Side-chain changes in a nanobody designed against NDUFA2

The starting design is a nanobody (VHH) of 118 residues that has no reliably predicted position on its target, the NDUFA2/B8 subunit of NADH:ubiquinone oxidoreductase from Moesziomyces. All structures here are computer predictions, and all outcomes come from scoring their interfaces, not from experiment.

Target sequence: MSANALTRAFPKALKEVRLHLCQTGQASAGARKFLESNYKPIKQSNPDVPFLVREASGTPARAFARFERGVEKRVELDGLSSADVEKKIGELLSSSA

Starting nanobody sequence: QVQLVESGGGLVQPGGSLRLSCVASGFLLSYDFMNWFRQAPGKEREFVAGVLWGLGFTYYADSVKGRFTVSRDDAKNTVYLQMNSLKPEDTGVYYCKREAYDPSLNLWGQGTQVTVSS

Folding the sequences together gives this model.
């Protein structure tokens, strides 16, 4: 199987990624599983791109990508499986301003 | 004064062990990633290991998995990297990094040199 989109270099315009999720809620379980499985390959491939996590009780799972010139995009992740989270985040991080 | 200070580096023979410390001052370690990176001469900085404080997940680069362990001591506000079975390829400057949700709070330590040589 080919490496997934998250194990390759991100666009140079991408400056940071932020992830919101709940520590314990079922609606964030996919996002938590995604993070557990994918943080390492992301940092191995893109060590200089911050990947920032906020955990708060009751927080809907959501990801944000900030690009050059202050462009920010987001994706809703709450209730998604880890596979769907991976797909949505891959799409988010491959987008451009 | 807010800072991260690494220590514990040194010269060690292949197969040896070292424990690095990263002491946080001016803030409490909380729900952030605390990551270790290293940089060998002439190479790009690479991720080594890390811990997500709130969920307790630990992460290791494939090249160190099974040999290195991240841990923490809340009472001392310190993150550790235990390095066993060291190889010459592990040589480099090791940095501790706080990756906070608010990126203005992100912070690098100054680095500590690890040299693995016979």
């Amino acid at each position: 199987m080919s490496a997934n989109a998250l194990t390759r270099a991100f666009p140079k315009a991408l400056k940071e990624v932020r992830l919101h999720l709940c520590q314990t809620g079922q609606a964030s379980a996919g996002a938590r599983k995604f993070l557990e499985s994918n943080y390492k390959p992301i940092k191995q491939s893109n060590p200089d791109v911050p990947f920032l996590v906020r955990e708060a009780s009751g927080t809907p799972a959501r990801a944000f990508a900030r690009f050059e010139r202050g462009v920010e995009k987001r994706v809703e992740l709450d209730g998604l499986s880890s596979a769907d989270v991976e797909k949505k985040i891959g799409e988010l991080l491959s987008s451009s301003a | 004064q807010v800072q991260l200070v690494e220590s514990g580096g040194g010269l060690v023979q292949p197969g040896g062990s070292l424990r690095l410390s990263c002491v946080a001052s001016g803030f409490l370690l909380s729900y952030d990633f605390m990551n270790w990176f290293r940089q060998a001469p002439g190479k790009e900085r690479e991720f080594v290991a890390g811990v997500l404080w709130g969920l307790g997940f630990t992460y290791y680069a494939d090249s160190v998995k099974g040999r290195f362990t991240v841990s923490r001591d809340d009472a001392k506000n310190t993150v550790y990297l235990q390095m066993n079975s060291l190889k010459p390829e592990d040589t480099g400057v090791y940095y501790c990094k706080r990756e906070a949700y608010d990126p203005s709070l992100n912070l690098w330590g100054q680095g500590t040199q690890v040299t693995v040589s016979s």

Residues are numbered sequentially along each chain, without an antibody numbering scheme. Each trial alters the working design, the best so far, and is compared with it.

Trial 1. Phe33Val puts a smaller, branched side chain in the nanobody's CDR1. With the starting pose uncertain, no contacts can be assigned to the phenylalanine. The score is essentially unchanged. Val33 only grazes the target's Tyr39, apparently too little to matter, and the starting sequence remains the working design.

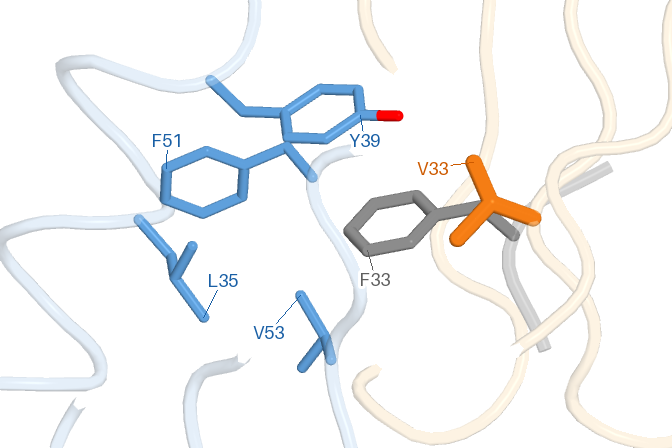
Phe33Val near target Leu35, Tyr39, Phe51 and Val53, with the old side chain in gray, the new one in orange and target residues in blue. Dashes in these pictures mark polar contacts in a single prediction; some don't hold up in repeat predictions, and the text doesn't count them.

Trial 2. Ser104Pro changes a CDR3 residue whose contacts are likewise unknown. The variant is superior by the score and becomes the working design, now with a pose whose contacts can be read. Pro104 itself makes no consistent contact with the target. Proline restricts the backbone, so it may act indirectly by favoring a loop shape that presents other residues well.

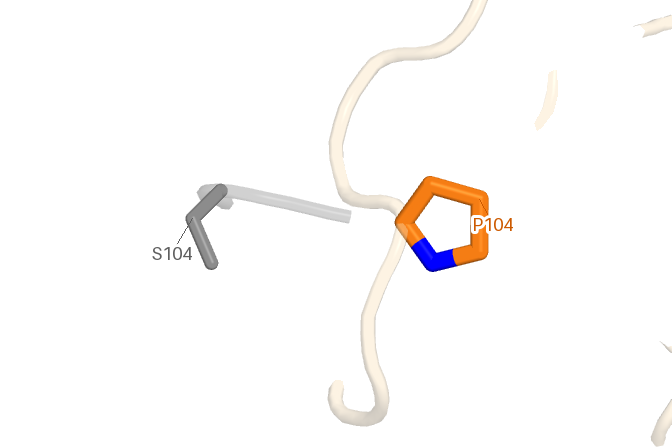
Ser104Pro, with the earlier nanobody overlaid on the new pose and no target residue near enough to draw.

Trial 3. Leu55Arg replaces a CDR2 leucine that lies against the target's Gln23, Arg32 and Glu55. The change is predicted to destabilize the complex and is dropped. Arg55 forms a salt bridge with Glu55 and a hydrogen bond to the Gln23 backbone, but it also brings positive charge close to Arg32. That repulsion and the loss of leucine's fit probably outweigh the new bonds.

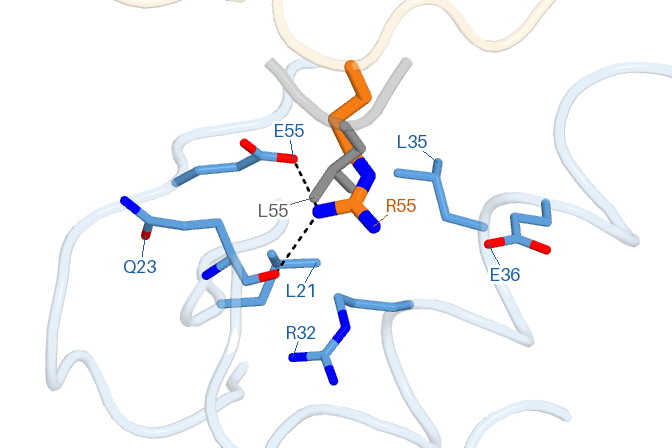
Leu55Arg among target residues including Gln23, Arg32 and Glu55.

Trial 4. Phe33Pro returns to CDR1, where the phenylalanine now rests on the target's Tyr39 and Val53. This change is expected to help, and it is kept. Pro33 touches Val53 alone. The nanobody's Leu52 gains packing on target Tyr39, and its Glu99 on Lys43, although Asn35 and Glu99 lose contacts with Tyr39. Removing the ring may let the neighbors settle better. Since valine brought no gain in the starting design, proline's rigidity may also count.

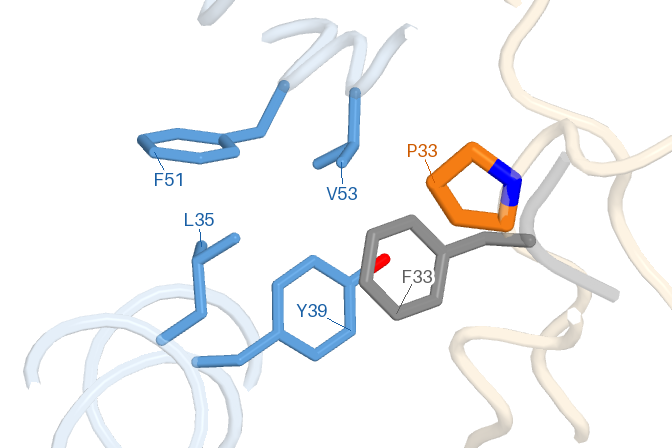
Phe33Pro beside target Leu35, Tyr39, Phe51 and Val53.

Trial 5. Tyr59Asn shortens a CDR2 residue that lies across the target's helical Glu36, Tyr39 and Lys40 and hydrogen-bonds to the backbone of Leu35. By the score the variant is greatly inferior, so tyrosine stays. Asn59 retains only the Tyr39 contact, and other contacts shift as far away as CDR3. Asparagine can form hydrogen bonds, but it seems to lack the reach and broad surface needed here.

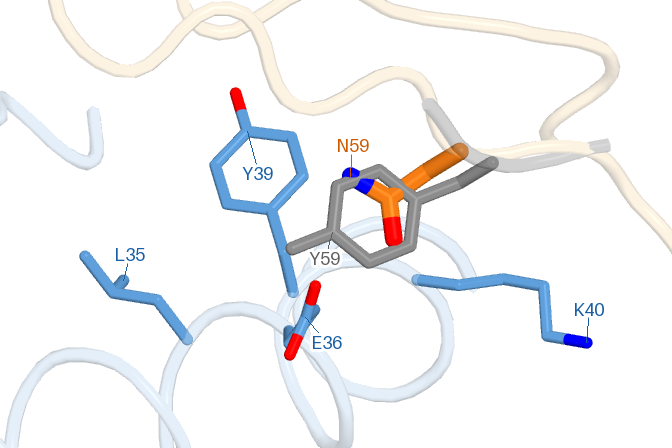
Tyr59Asn against target Leu35, Glu36, Tyr39 and Lys40.

Trial 6. Phe57Tyr and Glu99Leu are made together. In CDR2, Phe57 contacts the target's Arg32, Leu35 and Glu36. In CDR3, Glu99 lies against target Lys43, forms a salt bridge with it and hydrogen-bonds to the Phe51 backbone. The pair is predicted to destabilize the complex severely and is discarded. No dependable pose remains. Leucine can make neither of glutamate's polar bonds, which is a plausible cause, but the added hydroxyl at position 57 could also contribute.

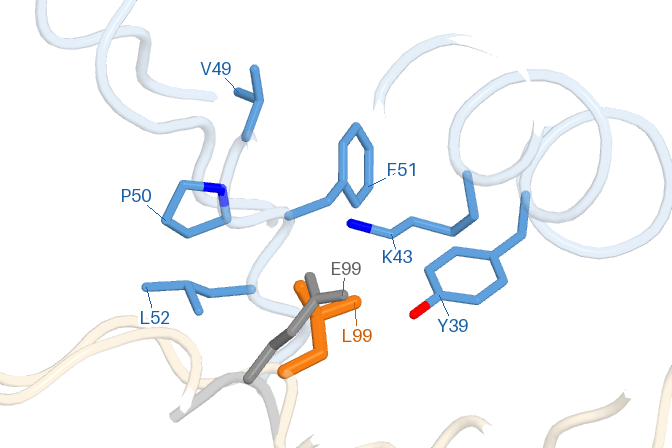
Glu99Leu, overlaid on the earlier design's pose, near target residues including Tyr39, Lys43 and Phe51.

Trial 7. Leu52Asp introduces a charge where a CDR2 leucine nestles against the target's Leu35 and Tyr39. It is expected to hurt badly, and the working design stands. The nanobody can no longer be placed with confidence. Burying a carboxylate against these largely nonpolar side chains would probably cost it its bound water while sacrificing leucine's packing.

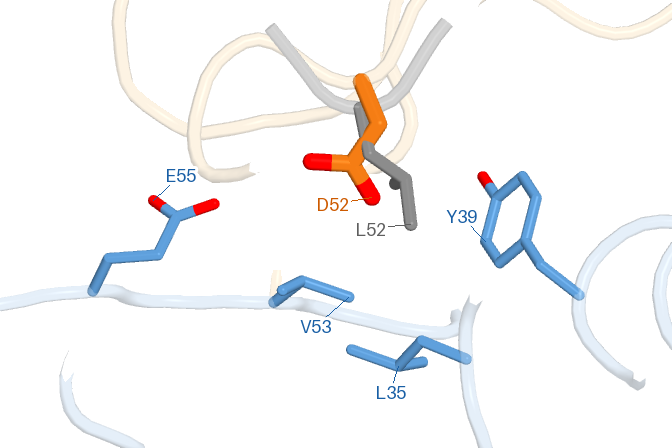
Leu52Asp, overlaid on the earlier design's pose, with target Leu35, Tyr39, Val53 and Glu55.

Trial 8. Tyr31Asp and Leu105Ala shrink two side chains. Tyr31 in CDR1 just brushes the target's Glu55, while Leu105 in CDR3 sits on target Pro50. Together the changes are predicted to stabilize the complex, and both are carried forward. Ala105 still reaches Pro50, and the nanobody's Glu99 regains its hydrogen bond to Tyr39 and adds packing on Phe51. Asp31, however, sits near the like-charged Glu55. Reduced bulk may let CDR3 seat more closely, but neither change can be credited separately.

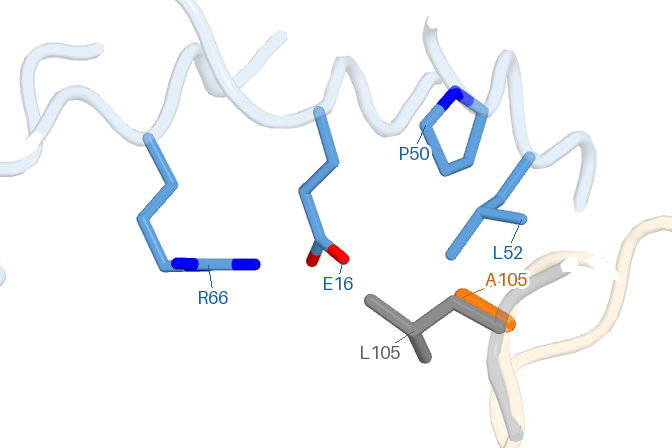
Leu105Ala with target Glu16, Pro50, Leu52 and Arg66.

Trial 9. Tyr59Lys puts a flexible, positive side chain in place of the ring that spans the target's Glu36, Tyr39 and Lys40 and bonds to the Leu35 backbone. The score marks this variant as far inferior, and it is set aside. Its pose is too uncertain to show contacts. Lysine might in principle pair with Glu36, but it would also approach Lys40 and, like asparagine, it offers no flat ring to lay on the helix.

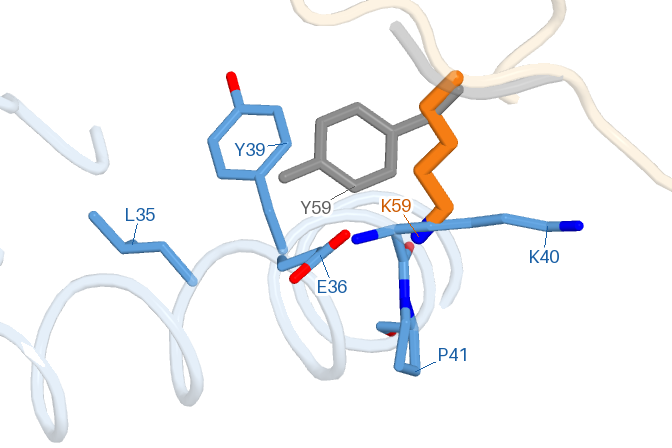
Tyr59Lys, overlaid on the earlier design's pose, near target residues including Glu36, Tyr39 and Lys40.

Trial 10. Leu55Ile keeps the size and hydrophobicity of the residue touching the target's Gln23, Arg32 and Glu55, but moves its branch point. The change is expected to hurt and is not adopted. Ile55 holds on to Gln23 and Glu55 but loses Arg32. Both arginine and isoleucine give up leucine's packing on Arg32, which suggests that shape matters here as well as charge.

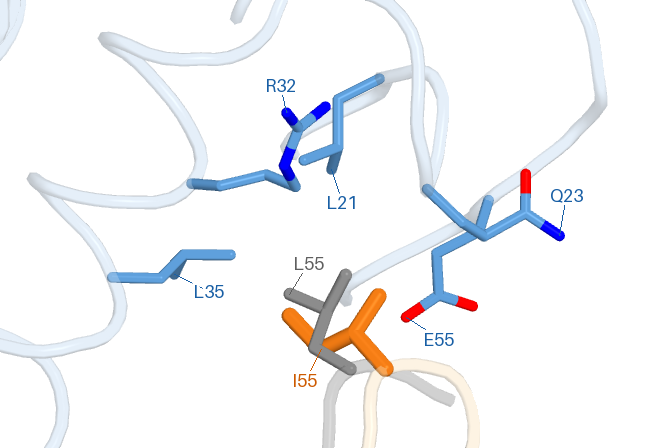
Leu55Ile among target residues including Gln23, Arg32 and Glu55.

Trial 11. Ala100Gly removes the methyl group from a CDR3 residue in glancing contact with the target's Leu52. The result is superior by the score, and Gly100 joins the working design. The contact remains just as faint, so it does not explain the gain. Glycine may permit a more comfortable backbone conformation between the nanobody's Glu99 and Tyr101.

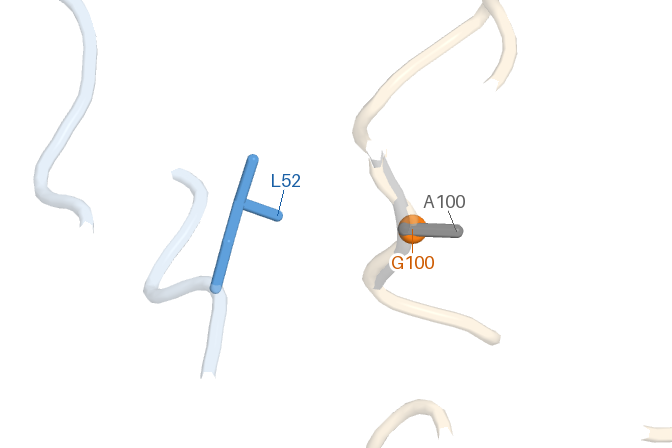
Ala100Gly next to target Leu52.

Trial 12. Leu55Asp and Tyr59Leu alter two CDR2 positions. Leu55 contacts the target's Gln23, Arg32 and Glu55, while Tyr59 covers the helix and bonds to the Leu35 backbone. A large destabilization is predicted, and neither change is kept. Asp55 has no lasting contact. Leu59 still touches Glu36 and Tyr39 but loses Lys40 and the hydrogen bond, and the nanobody's framework shifts against the helix. Other replacements at each position were unfavorable alone, so both changes may share the cost.

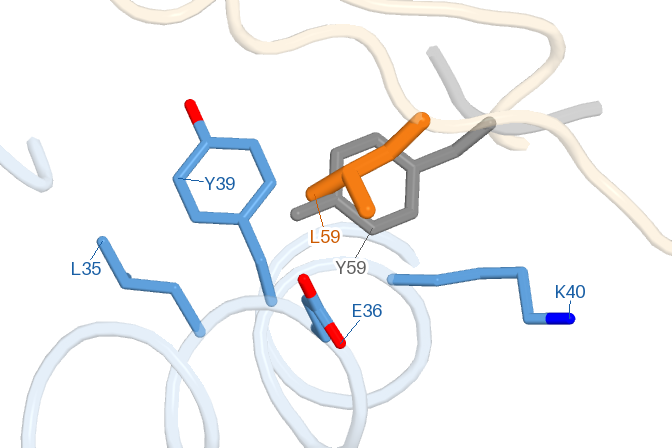
Tyr59Leu against target Leu35, Glu36, Tyr39 and Lys40.

Trial 13. Leu52Thr places a small, uncharged polar residue where the nanobody's leucine meets target Leu35 and Tyr39. The variant is inferior by the score, so leucine is retained. Thr52 only skims Leu35 and Glu55. The nanobody's Trp53 and Gly54 gain contacts with target Glu55, but Glu99 loses its hydrogen bond to Tyr39 and its packing on Phe51. Threonine probably underfills the hydrophobic site, while avoiding the buried charge of aspartate.

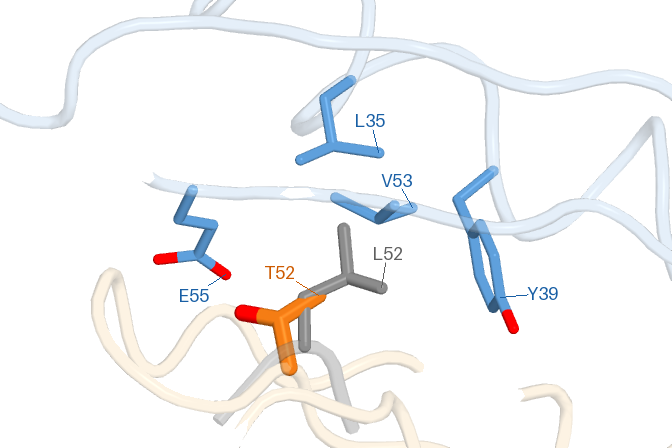
Leu52Thr with target Leu35, Tyr39, Val53 and Glu55.

Trial 14. Gly54Thr in CDR2 accompanies Tyr101Arg in CDR3. Gly54 lightly touches the target's Gln23 and Glu55. Tyr101 lies on the target's strands, against Arg18, Leu52 and Arg54, and hydrogen-bonds to His20. The combination is expected to hurt considerably and is rejected. Thr54 gains a backbone hydrogen bond to Gln23. Arg101 keeps Leu52 and forms a salt bridge with Glu16, but loses His20 and Arg54 and brings like charge near Arg18. This arginine-rich patch may suit a neutral ring better, though threonine could also be straining CDR2.

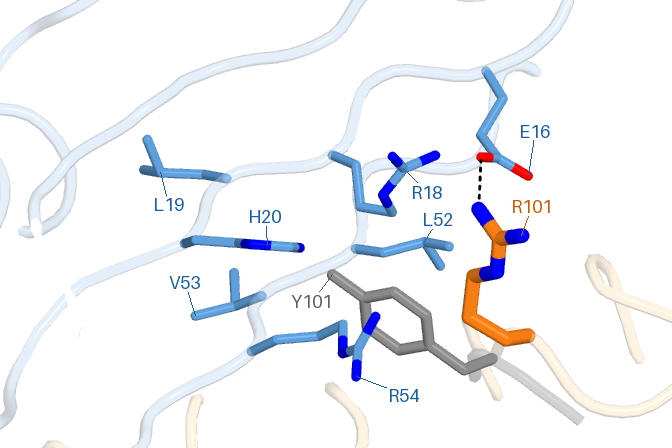
Tyr101Arg over target residues including Glu16, Arg18, His20, Leu52 and Arg54.

Trial 15. Glu99Lys reverses the charge of the CDR3 residue that pairs with the target's Lys43 and hydrogen-bonds to Tyr39 and the Phe51 backbone. It is predicted to destabilize the complex greatly, and glutamate stays. No reliable pose is found. Lysine would face the like-charged Lys43 and could not accept hydrogen bonds as a carboxylate does. This isolated change supports the inference that losing glutamate also mattered in trial 6.

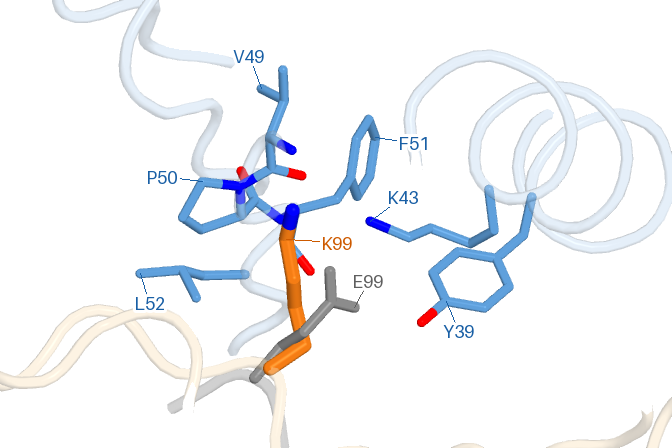
Glu99Lys, overlaid on the earlier design's pose, near target residues including Tyr39, Lys43 and Phe51.

Trial 16. Asn106Gly removes a CDR3 side chain from a target loop, where the asparagine rests on Pro50 and hydrogen-bonds to the Asp48 backbone. The score finds the variant inferior, and it goes no further. Gly106 scarcely reaches Pro50 and the hydrogen bond is gone. The nanobody's Glu99 also loses its bond to Tyr39 and its packing on Lys43, suggesting that Asn106 helps hold CDR3 in place.

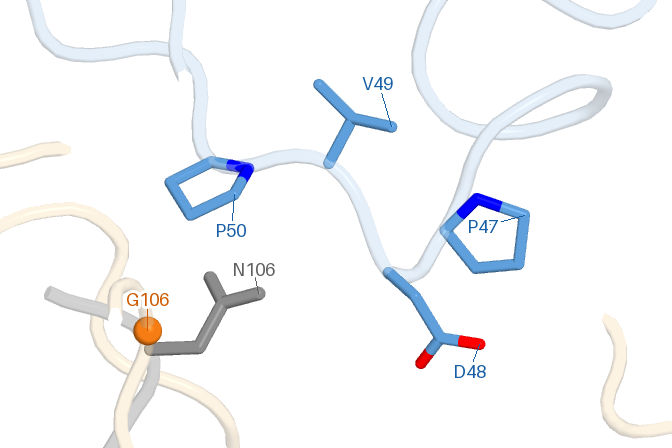
Asn106Gly beside target Pro47, Asp48, Val49 and Pro50.

Trial 17. Leu52Met and Asn106Trp replace the leucine on the target's Leu35 and Tyr39 and the asparagine on its Asp48 and Pro50. The pair is far inferior by the score and is not kept. Met52 preserves leucine's partners, while Trp106 spreads over Asp48, Val49 and Pro50 without the backbone hydrogen bond. The nanobody's Tyr101 and Phe57 gain contacts, but Glu99 loses its bond to Tyr39 and its packing on Lys43 and Phe51. Tryptophan may displace CDR3, although a cost from methionine cannot be excluded.

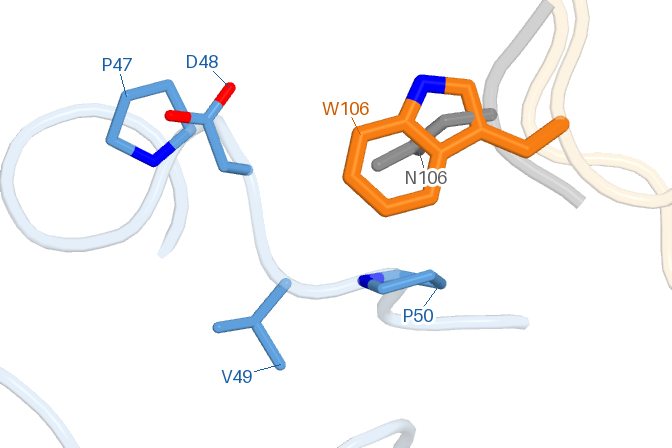
Asn106Trp beside target Pro47, Asp48, Val49 and Pro50.

The best design overall is the one from trial 11, carrying Tyr31Asp, Phe33Pro, Ala100Gly, Ser104Pro and Leu105Ala. It is far superior to the start by the score, and its interface is predicted with confidence.

Final nanobody sequence: QVQLVESGGGLVQPGGSLRLSCVASGFLLSDDPMNWFRQAPGKEREFVAGVLWGLGFTYYADSVKGRFTVSRDDAKNTVYLQMNSLKPEDTGVYYCKREGYDPPANLWGQGTQVTVSS

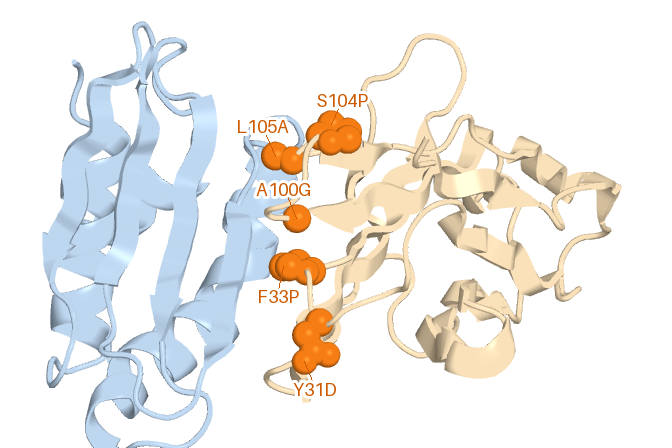
The final complex, with the target in pale blue, the nanobody in pale orange and side chains that differ from the start as orange spheres.

Against this target, the predictions favor a binder that covers the helical face around Tyr39 and reaches onto the neighboring strands and loop. In CDR2, they favor tyrosine at 59 to span the helix and bond to its backbone, leucine at 52 against target Leu35 and Tyr39, and leucine at 55 against Gln23, Arg32 and Glu55. In CDR3, they favor glutamate at 99 facing Lys43 and asparagine at 106 bonding to the Asp48 backbone. Tyrosine at 101 also appears suited to the strands, though it was changed only in a pair. The framework adds contacts that were not varied directly: Phe37 on target Pro47, Phe47 along the helix and Asp62 paired with Lys40.

Around these anchors, the modelled gains come from compact residues or altered backbone freedom: proline at 33 and 104, glycine at 100, and the joint reduction at 31 and 105. The predictions disfavor losing the ring at 59, putting polar residues at 52, reshaping the leucine at 55, stripping the side chain from 106, and directing positive charge toward target Arg32, Lys43 or possibly Arg18. A new salt bridge or broader contact is not expected to pay when it costs the existing fit.